Student: What is the target?

Tutor: It is RimM, a ribosome maturation factor from Acidobacteriota, or possibly one domain of it.

Student: Here is its sequence: MPVEHGSWREMAVVGIVARTHGRHGEVVVNPETDFPEERFRAGGTLFMAQAGMPVAVKIRDAWFHGGRPVVSFERVDTLSAAESLRGAELRVPDEALRPLPPDTWYEHDLVGCVVRTVSGDEVGTVAAVEGPAEAKRLIVGPRGREIDVPLVAEICVTVDADAESIVIDPPPGLLEVNRTRAAAGGRRSGRRGTGSDE

And here is the starting minibinder: QSYYYYRRNAQTFLAYLMAMDPDSERARRLIRLAGLSLMNYMGDDPEAAKEFLRSAEGLSEKHIRKIEEAIEEEDRRRRERRRR

Folding the sequences together gives this model.
């Protein structure tokens, strides 16, 4: 069933055109979404205002540079055309604001999760999520002793934000070099604030 | 963002790959993301990305070859975007 497009005022902002990029009509976008890879991808449709009315614009291609999307829109092929877009809001209809797909999380929901290995060893608590949208990392542990964990299914084998629990399967030996877990009480490290284990 | 941001990303993915079999299914996504991260870190310069990769300790020749292929694939993808 085709998605009904409401008035411009009822659409949600997902980004704002910041500046042009190159001379072939690309633009840099300041994202207003927690999941810019979902919003700024080839084949995606966004809306801009033209005379107060929403006009569909289709993304030809998108990639990330410096943490921001660079977007090529269909029929926007020149620097002049791209310059006319500076400051434009990019919006989607409310219907396009879907619940997150399976295996997708808001970053703020991951902060505070306790990280354990598949063997049950406590690694630490997620202090932050960093990195470009395609290559996110968990920053785990107390300040000054953080470790980086790639946020990919091959390493983060269970991510349960509701239970504040993440299970990782790191390559052998990797964590021992960078952690003080070798002290006899690794699961009871004071920097975590919890002693529970799954 | 900053060079530290991109450098740390590249180094993280490389560190995990060093302890993995580069032919494994498990390593496939990490290899692609290492190539992407190196391209980001080295300013969209595939030759600089490959030079940085070869200076890293602990990677086997097979690791290097697979990650270089990922760098080249990412470079082709980026060049194709610019021609549009």
């Amino acid at each position: 069933m085709p998605v009904e497009h409401g008035s411009w005022r009822e659409m949600a902002v997902v980004g704002i055109v910041a500046r042009t990029h190159g001379r072939h009509g690309e633009v840099v976008v300041n994202p207003e979404t927690d999941f810019p890879e979902e919003r700024f991808r080839a084949g995606g449709t966004l809306f801009m205002a033209q005379a107060g009315m929403p006009v569909a614009v289709k993304i030809r291609d998108a990639w990330f540079h410096g943490g921001r999307p660079v977007v090529s829109f269909e029929r926007v092929d020149t620097l002049s055309a791209a310059e006319s877009l500076r400051g434009a809001e990019l919006r989607v209809p409310d219907e396009a604001l879907r619940p997150l797909p399976p295996d997708t999380w808001y970053e703020h929901d991951l902060v505070g999760c306790v990280v354990r290995t598949v063997s049950g060893d406590e690694v630490g608590t997620v202090a932050a999520v960093e990195g470009p949208a395609e290559a996110k990392r968990l920053i785990v542990g107390p300040r000054g002793r953080e470790i980086d964990v790639p946020l990919v299914a091959e390493i983060c084998v269970t991510v349960d934000a509701d239970a504040e629990s993440i299970v990782i399967d790191p390559p052998p030996g990797l964590l021992e070099v960078n952690r003080t877990r070798a002290a006899a009480g690794g699961r009871r490290s004071g920097r975590r604030g919890t002693g529970s284990d799954e | 963002q900053s060079y530290y941001y991109y450098r740390r990303n590249a180094q993280t993915f490389l560190a995990y790959l060093m302890a993995m079999d580069p032919d494994s299914e498990r390593a496939r996504r990490l290899i692609r993301l290492a190539g992407l991260s190196l391209m980001n870190y080295m300013g969209d310069d595939p030759e600089a990305a490959k030079e940085f990769l070869r200076s890293a300790e602990g990677l086997s020749e097979k690791h290097i070859r697979k990650i270089e292929e990922a760098i080249e694939e990412e470079d082709r993808r980026r060049r194709e975007r610019r021609r549009r």

Where do they meet?

Tutor: The binder's first two helices lie against target loops and strands running roughly from Gly131 to Ile155, and a stretch from Asp169 to Leu174. Substitutions are always in the binder, while residues numbered above 100 belong to the target. The structures and binding effects discussed here are all predicted, not measured. Each variant is compared with the incumbent, the best design so far.

Student: What does Arg26 to Glu do?

Tutor: It is predicted to bind more weakly. Arg26, on the second helix, forms a salt bridge with the target's Asp169 and hydrogen bonds to the backbone of Glu154 and Asp169. Glutamate keeps no lasting contact, probably repelled by these acidic residues. The binder shifts, and its Asn9 loses a hydrogen bond to Ala135.

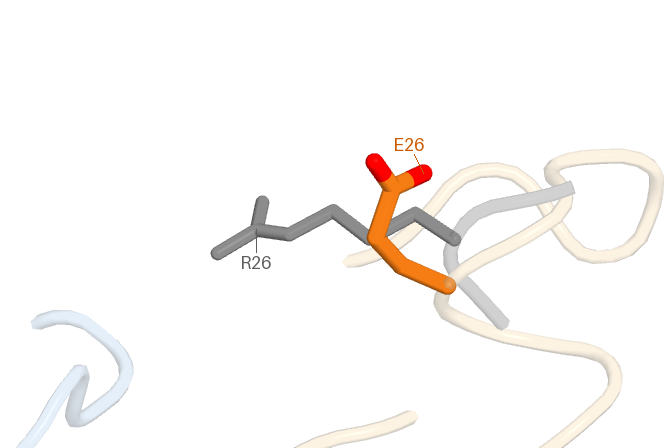
Arg26 to Glu, with no target residue near enough to draw; close-ups show old side chains gray, new ones orange and target residues blue. Each close-up shows one of several predicted models, with close polar atoms joined by dashes; the discussion ignores those that don't recur across predictions.

Student: What about Phe13 to Leu, Arg26 to Ile and Leu33 to Ser?

Tutor: That variant underperforms badly in silico, with no reliable placement on the target. Phe13, on the first helix, rested against the target's Ala135 and Pro150, while Leu33 only grazed Glu134 and Val152. Leucine offers less surface than the ring, and isoleucine cannot replace Arg26's salt bridge; either could matter.

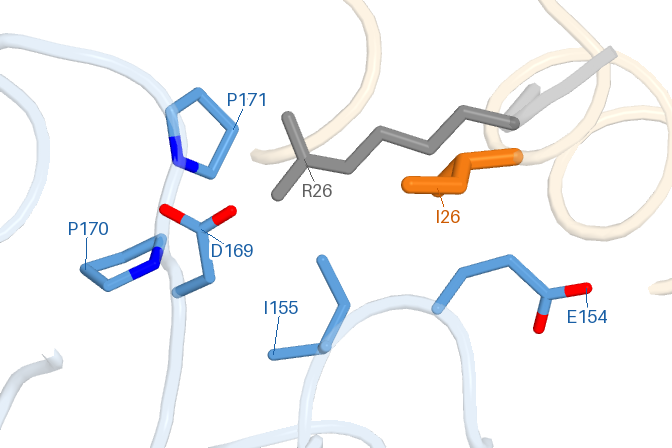
Arg26 to Ile, overlaid on the incumbent's pose near the target's Glu154 and Asp169.

Student: And Asn9 to Leu, Ala19 to Val and Arg82 to Asp?

Tutor: The calculation strongly disfavors them and leaves the binding mode uncertain. Asn9, on the first helix, hydrogen bonds to the target's Arg137 and the backbone of Ala135, which leucine's side chain cannot do. That is a plausible cause, though Ala19 also touched Pro171. Arg82, on the fourth helix, had no stable target contact.

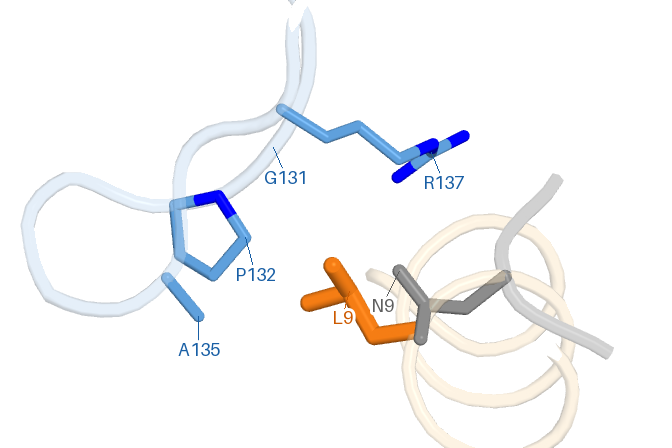
Asn9 to Leu, with the target's Pro132, Ala135 and Arg137.

Student: How do Arg8 to Gln, Phe13 to Glu and Leu30 to Phe fare?

Tutor: Expect a much weaker binder, with no dependable pose. Glutamine removes the charge that paired first-helix Arg8 with the target's Asp148. Glutamate puts a charge where Phe13 met nonpolar Ala135 and Pro150, and phenylalanine may crowd Leu30's place against Glu154 and Ile155. Their effects cannot be separated.

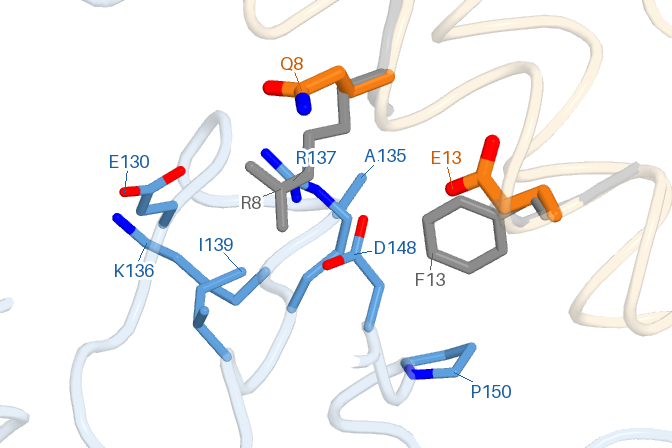
Arg8 to Gln and Phe13 to Glu, overlaid on the incumbent's pose near the target's Ala135, Arg137, Asp148 and Pro150.

Student: What happens with Tyr5 to Trp, Ala19 to Val and Leu33 to Val?

Tutor: This variant underperforms in silico. Tyr5, early in the first helix, lay against the target's Gly131 and Pro132 and hydrogen bonded to the Gly131 backbone; tryptophan keeps only the Gly131 packing. Val19 still meets Pro171, and Val33 reaches Ala135. The pose also moves, so no single cause stands out.

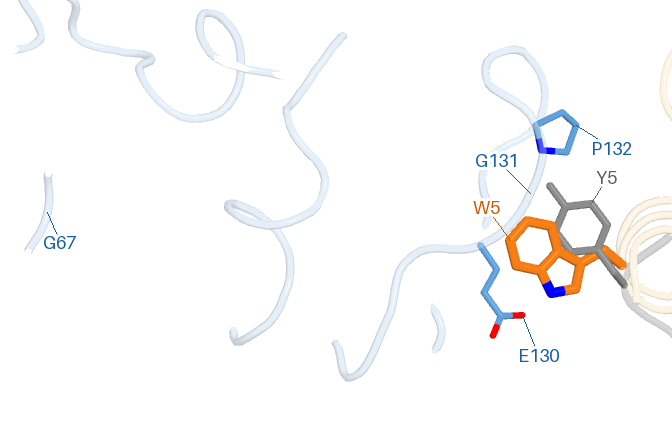
Tyr5 to Trp, with the target's Glu130, Gly131 and Pro132.

Student: Suppose we take Asn9 to Tyr, Ala15 to Gly and Arg29 to Phe?

Tutor: It is predicted to bind far more weakly and finds no convincing position. Tyrosine may be too large for Asn9's hydrogen-bonding niche, and phenylalanine gives up second-helix Arg29's salt bridge to the target's Glu154. Ala15 only brushed Leu174, but glycine tends to loosen helices.

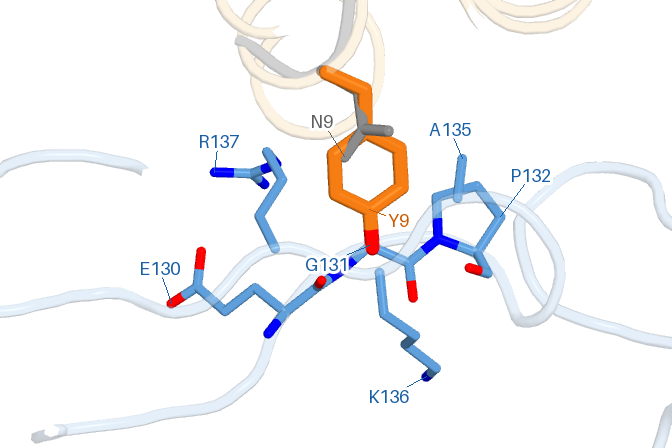
Asn9 to Tyr, overlaid on the incumbent's pose near the target's Pro132, Ala135 and Arg137.

Student: What of Arg8 to Met, Asn9 to Gln and Arg29 to Ala?

Tutor: They are heavily disfavored by the calculation, and the docking is unresolved. Neither methionine nor alanine can maintain the salt bridges to the target's Asp148 and Glu154. Glutamine keeps Asn9's amide but extends it, perhaps spoiling the hydrogen-bond geometry.

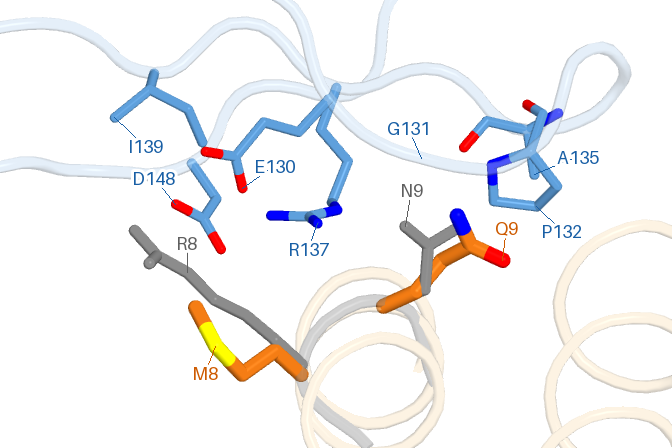
Asn9 to Gln and Arg8 to Met, overlaid on the incumbent's pose near the target's Ala135, Arg137 and Asp148.

Student: How about Tyr5 to Ile, Thr12 to Val and Met18 to Arg?

Tutor: This is expected to be a stronger binder and becomes the incumbent. Val12, in the middle of the first helix, fits against the target's Arg137, Asp148 and Pro150 as threonine did, without the hydrogen bond to Asp148. Ile5 only skims Gly131 and Arg137, position 18 stays out of contact, and the pose shifts. A nonpolar group beside Pro150 may help, but the contacts don't establish that.

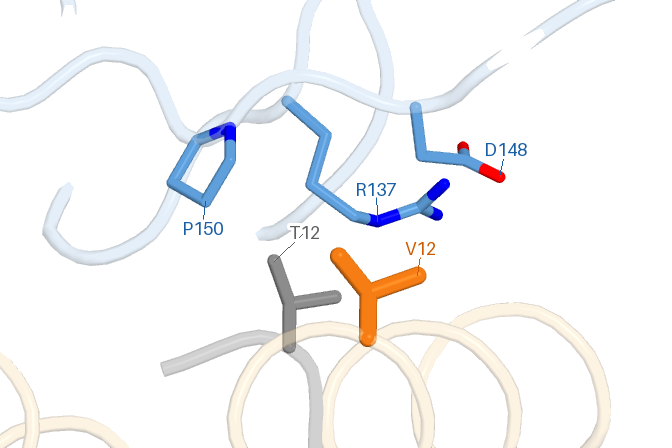
Thr12 to Val, with the target's Arg137, Asp148 and Pro150.

Student: And Tyr16 to Glu alone?

Tutor: Predicted binding is far weaker, with no trustworthy pose. In the starting design, this first-helix ring lies against the target's Pro150, Ile155, Pro171 and Leu174, while its hydroxyl bonds to the Asp148 backbone. Glutamate would put a charge in that hydrophobic pocket. As the only change, it suggests that Tyr16 is an anchor.

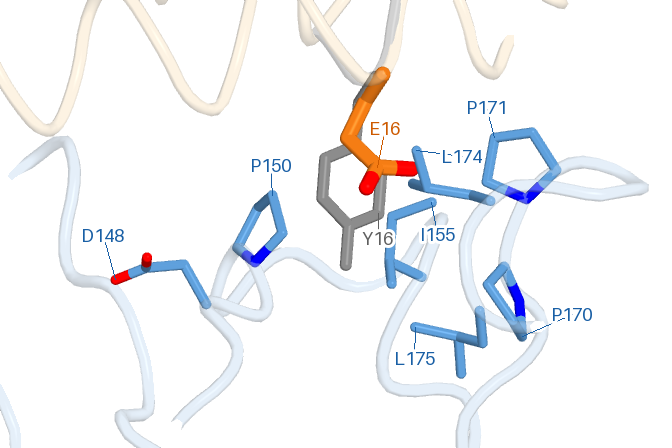
Tyr16 to Glu, overlaid on the incumbent's pose near the target's Pro150, Ile155, Pro171 and Leu174.

Student: What do Arg8 to Asp, Leu33 to His and Leu36 to Asn give?

Tutor: A variant that underperforms severely in silico and cannot be placed with confidence. Aspartate would face the target's Asp148 with a like charge, replacing a salt bridge. On the second helix, Leu36 lay against Glu134 and Leu33 hardly reached the target; making them polar may also contribute.

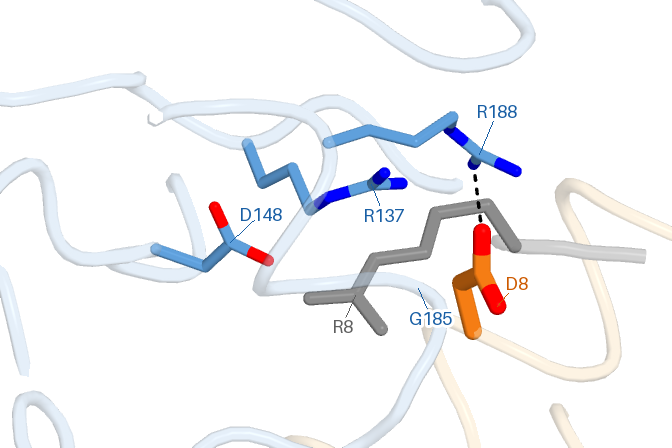
Arg8 to Asp, with the target's Arg137 and Asp148.

Student: What about Arg8 to Lys, Glu25 to Pro and Ala56 to Val?

Tutor: The calculation favors this variant, making it the incumbent. Lys8 keeps the salt bridge to the target's Asp148 and the packing against Arg137, apparently with less of the like-charge crowding that arginine had there. The binder's Ile5 also settles against Gly131. Neither position 25 nor loop position 56 touches the target, though proline might steady the start of the second helix. The credit belongs to the set.

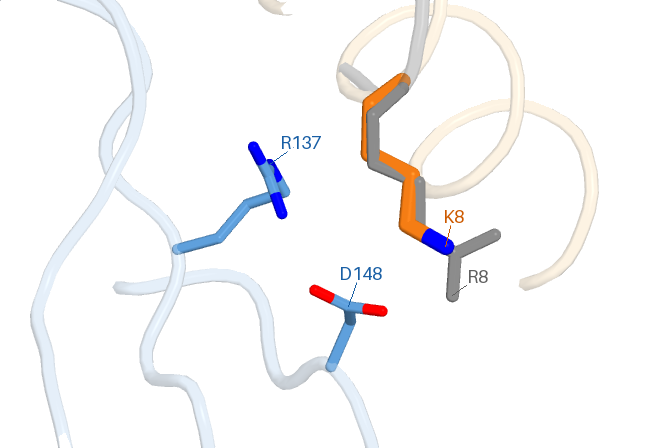
Arg8 to Lys, with the target's Arg137 and Asp148.

Student: And Ile5 to Tyr, Val12 to Thr and Pro25 to Glu?

Tutor: That is expected to be a much weaker binder. Thr12 regains its hydrogen bond to the target's Asp148, Tyr5 meets Glu130 instead of Gly131, and Glu25 makes no contact. The binder's Tyr6 loses touch with Pro132. These reversions suggest that at least one of Ile5, Val12 and Pro25 matters, and that restoring a hydrogen bond is not enough.

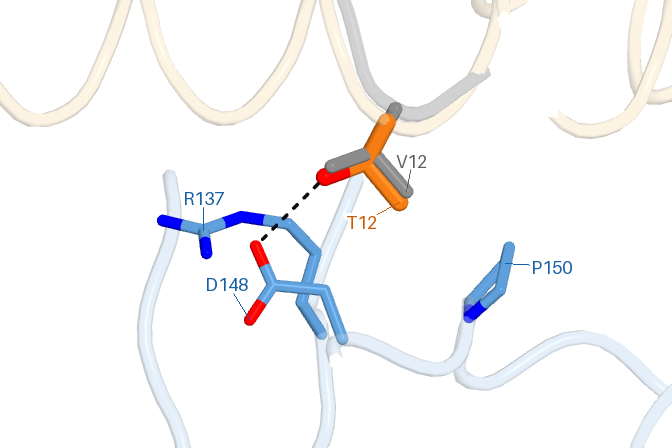
Val12 to Thr, with the target's Arg137, Asp148 and Pro150.

Student: How does Phe13 to Met compare?

Tutor: It is predicted to bind more weakly. Methionine still reaches the target's Pro150 but loses Ala135, and the binder's Leu30 loses Val152. A broad, rigid ring probably fills this space better than a flexible chain, consistent with the earlier variants carrying leucine or glutamate here.

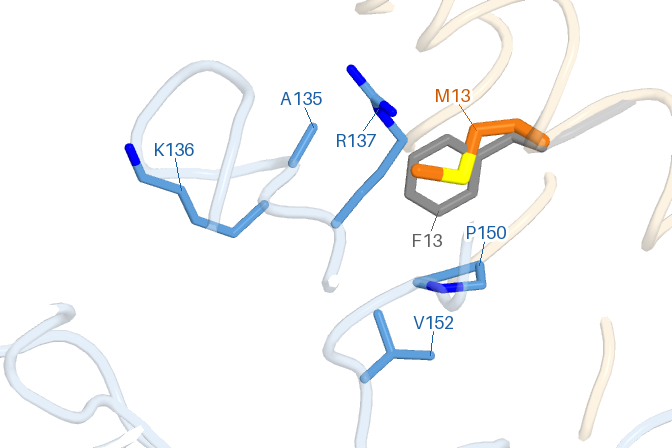
Phe13 to Met, with the target's Ala135, Pro150 and Val152.

Student: What follows from Lys8 to Val, Arg26 to Phe and Leu33 to Val?

Tutor: The variant is strongly disfavored by the calculation, with no settled binding mode. It removes the positive partners of the target's Asp148 and Asp169, along with Arg26's hydrogen bonds to the target backbone. Those losses seem likelier causes than shortening the peripheral Leu33.

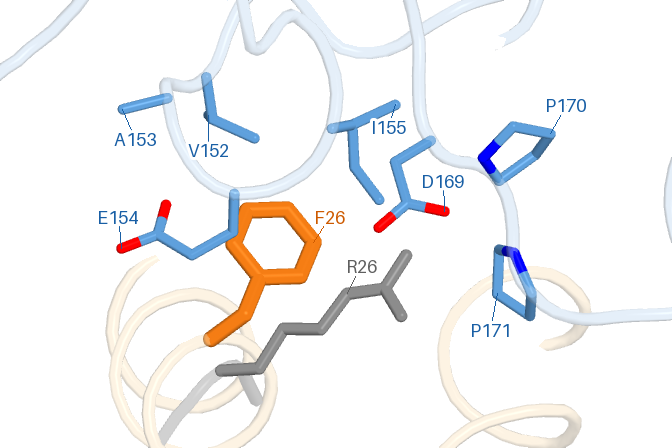
Arg26 to Phe, overlaid on the incumbent's pose near the target's Glu154 and Asp169.

Student: And Lys8 to Ile, Leu33 to Tyr and Leu36 to Lys?

Tutor: Far weaker binding is predicted, and the placement is unreliable. Lys36 could in principle pair with the target's Glu134, which leucine touched, but nothing here confirms it. Isoleucine forfeits the salt bridge to Asp148, and tyrosine adds bulk near Glu134 and Val152.

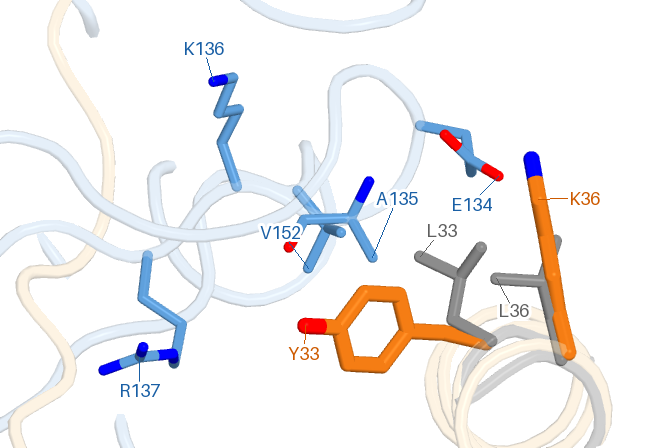
Leu33 to Tyr and Leu36 to Lys, overlaid on the incumbent's pose near the target's Glu134, Ala135 and Val152.

Student: What about Val12 to Lys, Ala19 to Arg and Ser37 to Lys?

Tutor: They underperform by a wide margin in silico, giving no credible pose. Long, charged side chains replace compact ones: Val12 against the target's Arg137, Asp148 and Pro150, Ala19 against Pro171, and Ser37 just reaching Ala135. Crowding is plausible, as is repulsion between Lys12 and Arg137.

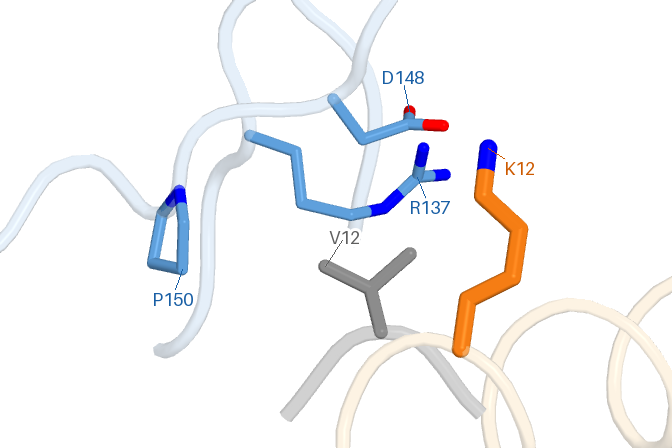
Val12 to Lys, overlaid on the incumbent's pose near the target's Arg137, Asp148 and Pro150.

Student: What does Leu17 to Ala do?

Tutor: It is predicted to bind more tightly and becomes the incumbent. Neither side chain at this first-helix position holds a target contact. Elsewhere, the binder's Leu30 trades the target's Val152 for Pro150, and Ile5 leaves Gly131. The smaller residue may let the helices settle differently, but the explanation is uncertain.

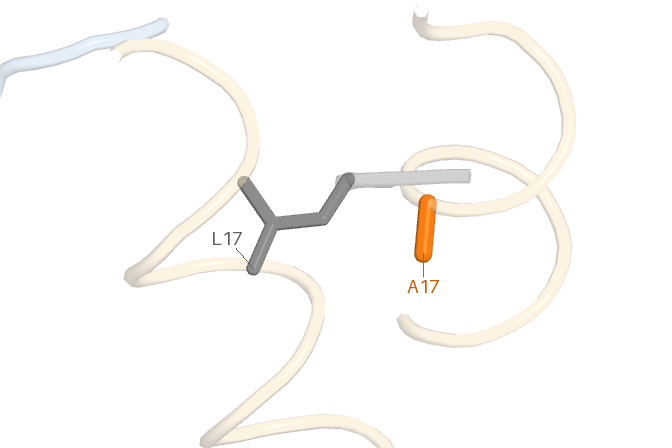
Leu17 to Ala, with no target residue near enough to draw.

Student: Which design is best overall?

Tutor: That one, which is expected to be a much stronger binder than the start and has a confidently modelled interface. It carries forward Ile5, Lys8, Val12, Ala17, Arg18, Pro25 and Val56: QSYYIYRKNAQVFLAYARAMDPDSPRARRLIRLAGLSLMNYMGDDPEAAKEFLRSVEGLSEKHIRKIEEAIEEEDRRRRERRRR

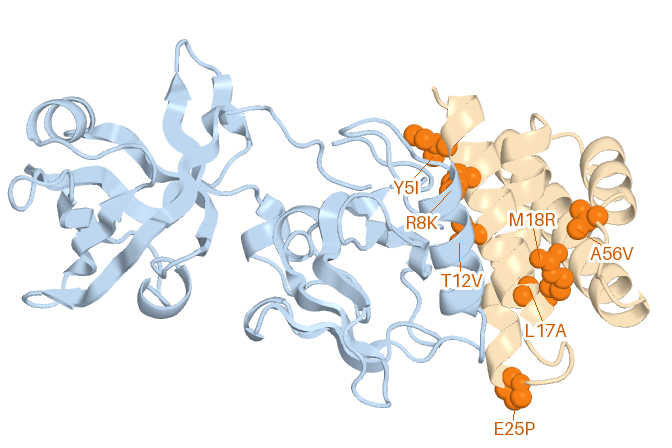
The final complex, with the target pale blue, the binder pale orange and side chains that differ from the start as orange spheres.

Student: So what does this target want from a binder?

Tutor: The predictions favor a hydrophobic center with polar edges. The binder's Tyr16 fills the pocket around the target's Pro150, Ile155, Pro171 and Leu174, and Phe13 spans Ala135 and Pro150. Compact Val12 and aliphatic Leu30 also meet Pro150, while Ala19 and Met20 cover Pro171.

At the edges, they favor positive binder side chains facing the target's acids: Lys8 at Asp148, Arg26 at Asp169 and Arg29 at Glu154. Asn9 supplies a short amide for Ala135 and Arg137. The clearest evidence is for Phe13, Tyr16 and Arg26, each changed alone, and for alanine over leucine at position 17; the rest comes from combined substitutions and modelled contacts.

The calculations argue against charges in the hydrophobic center, replacing either central aromatic ring, putting long side chains at positions 12 and 19, and leaving the target's acids facing neutral or negative partners.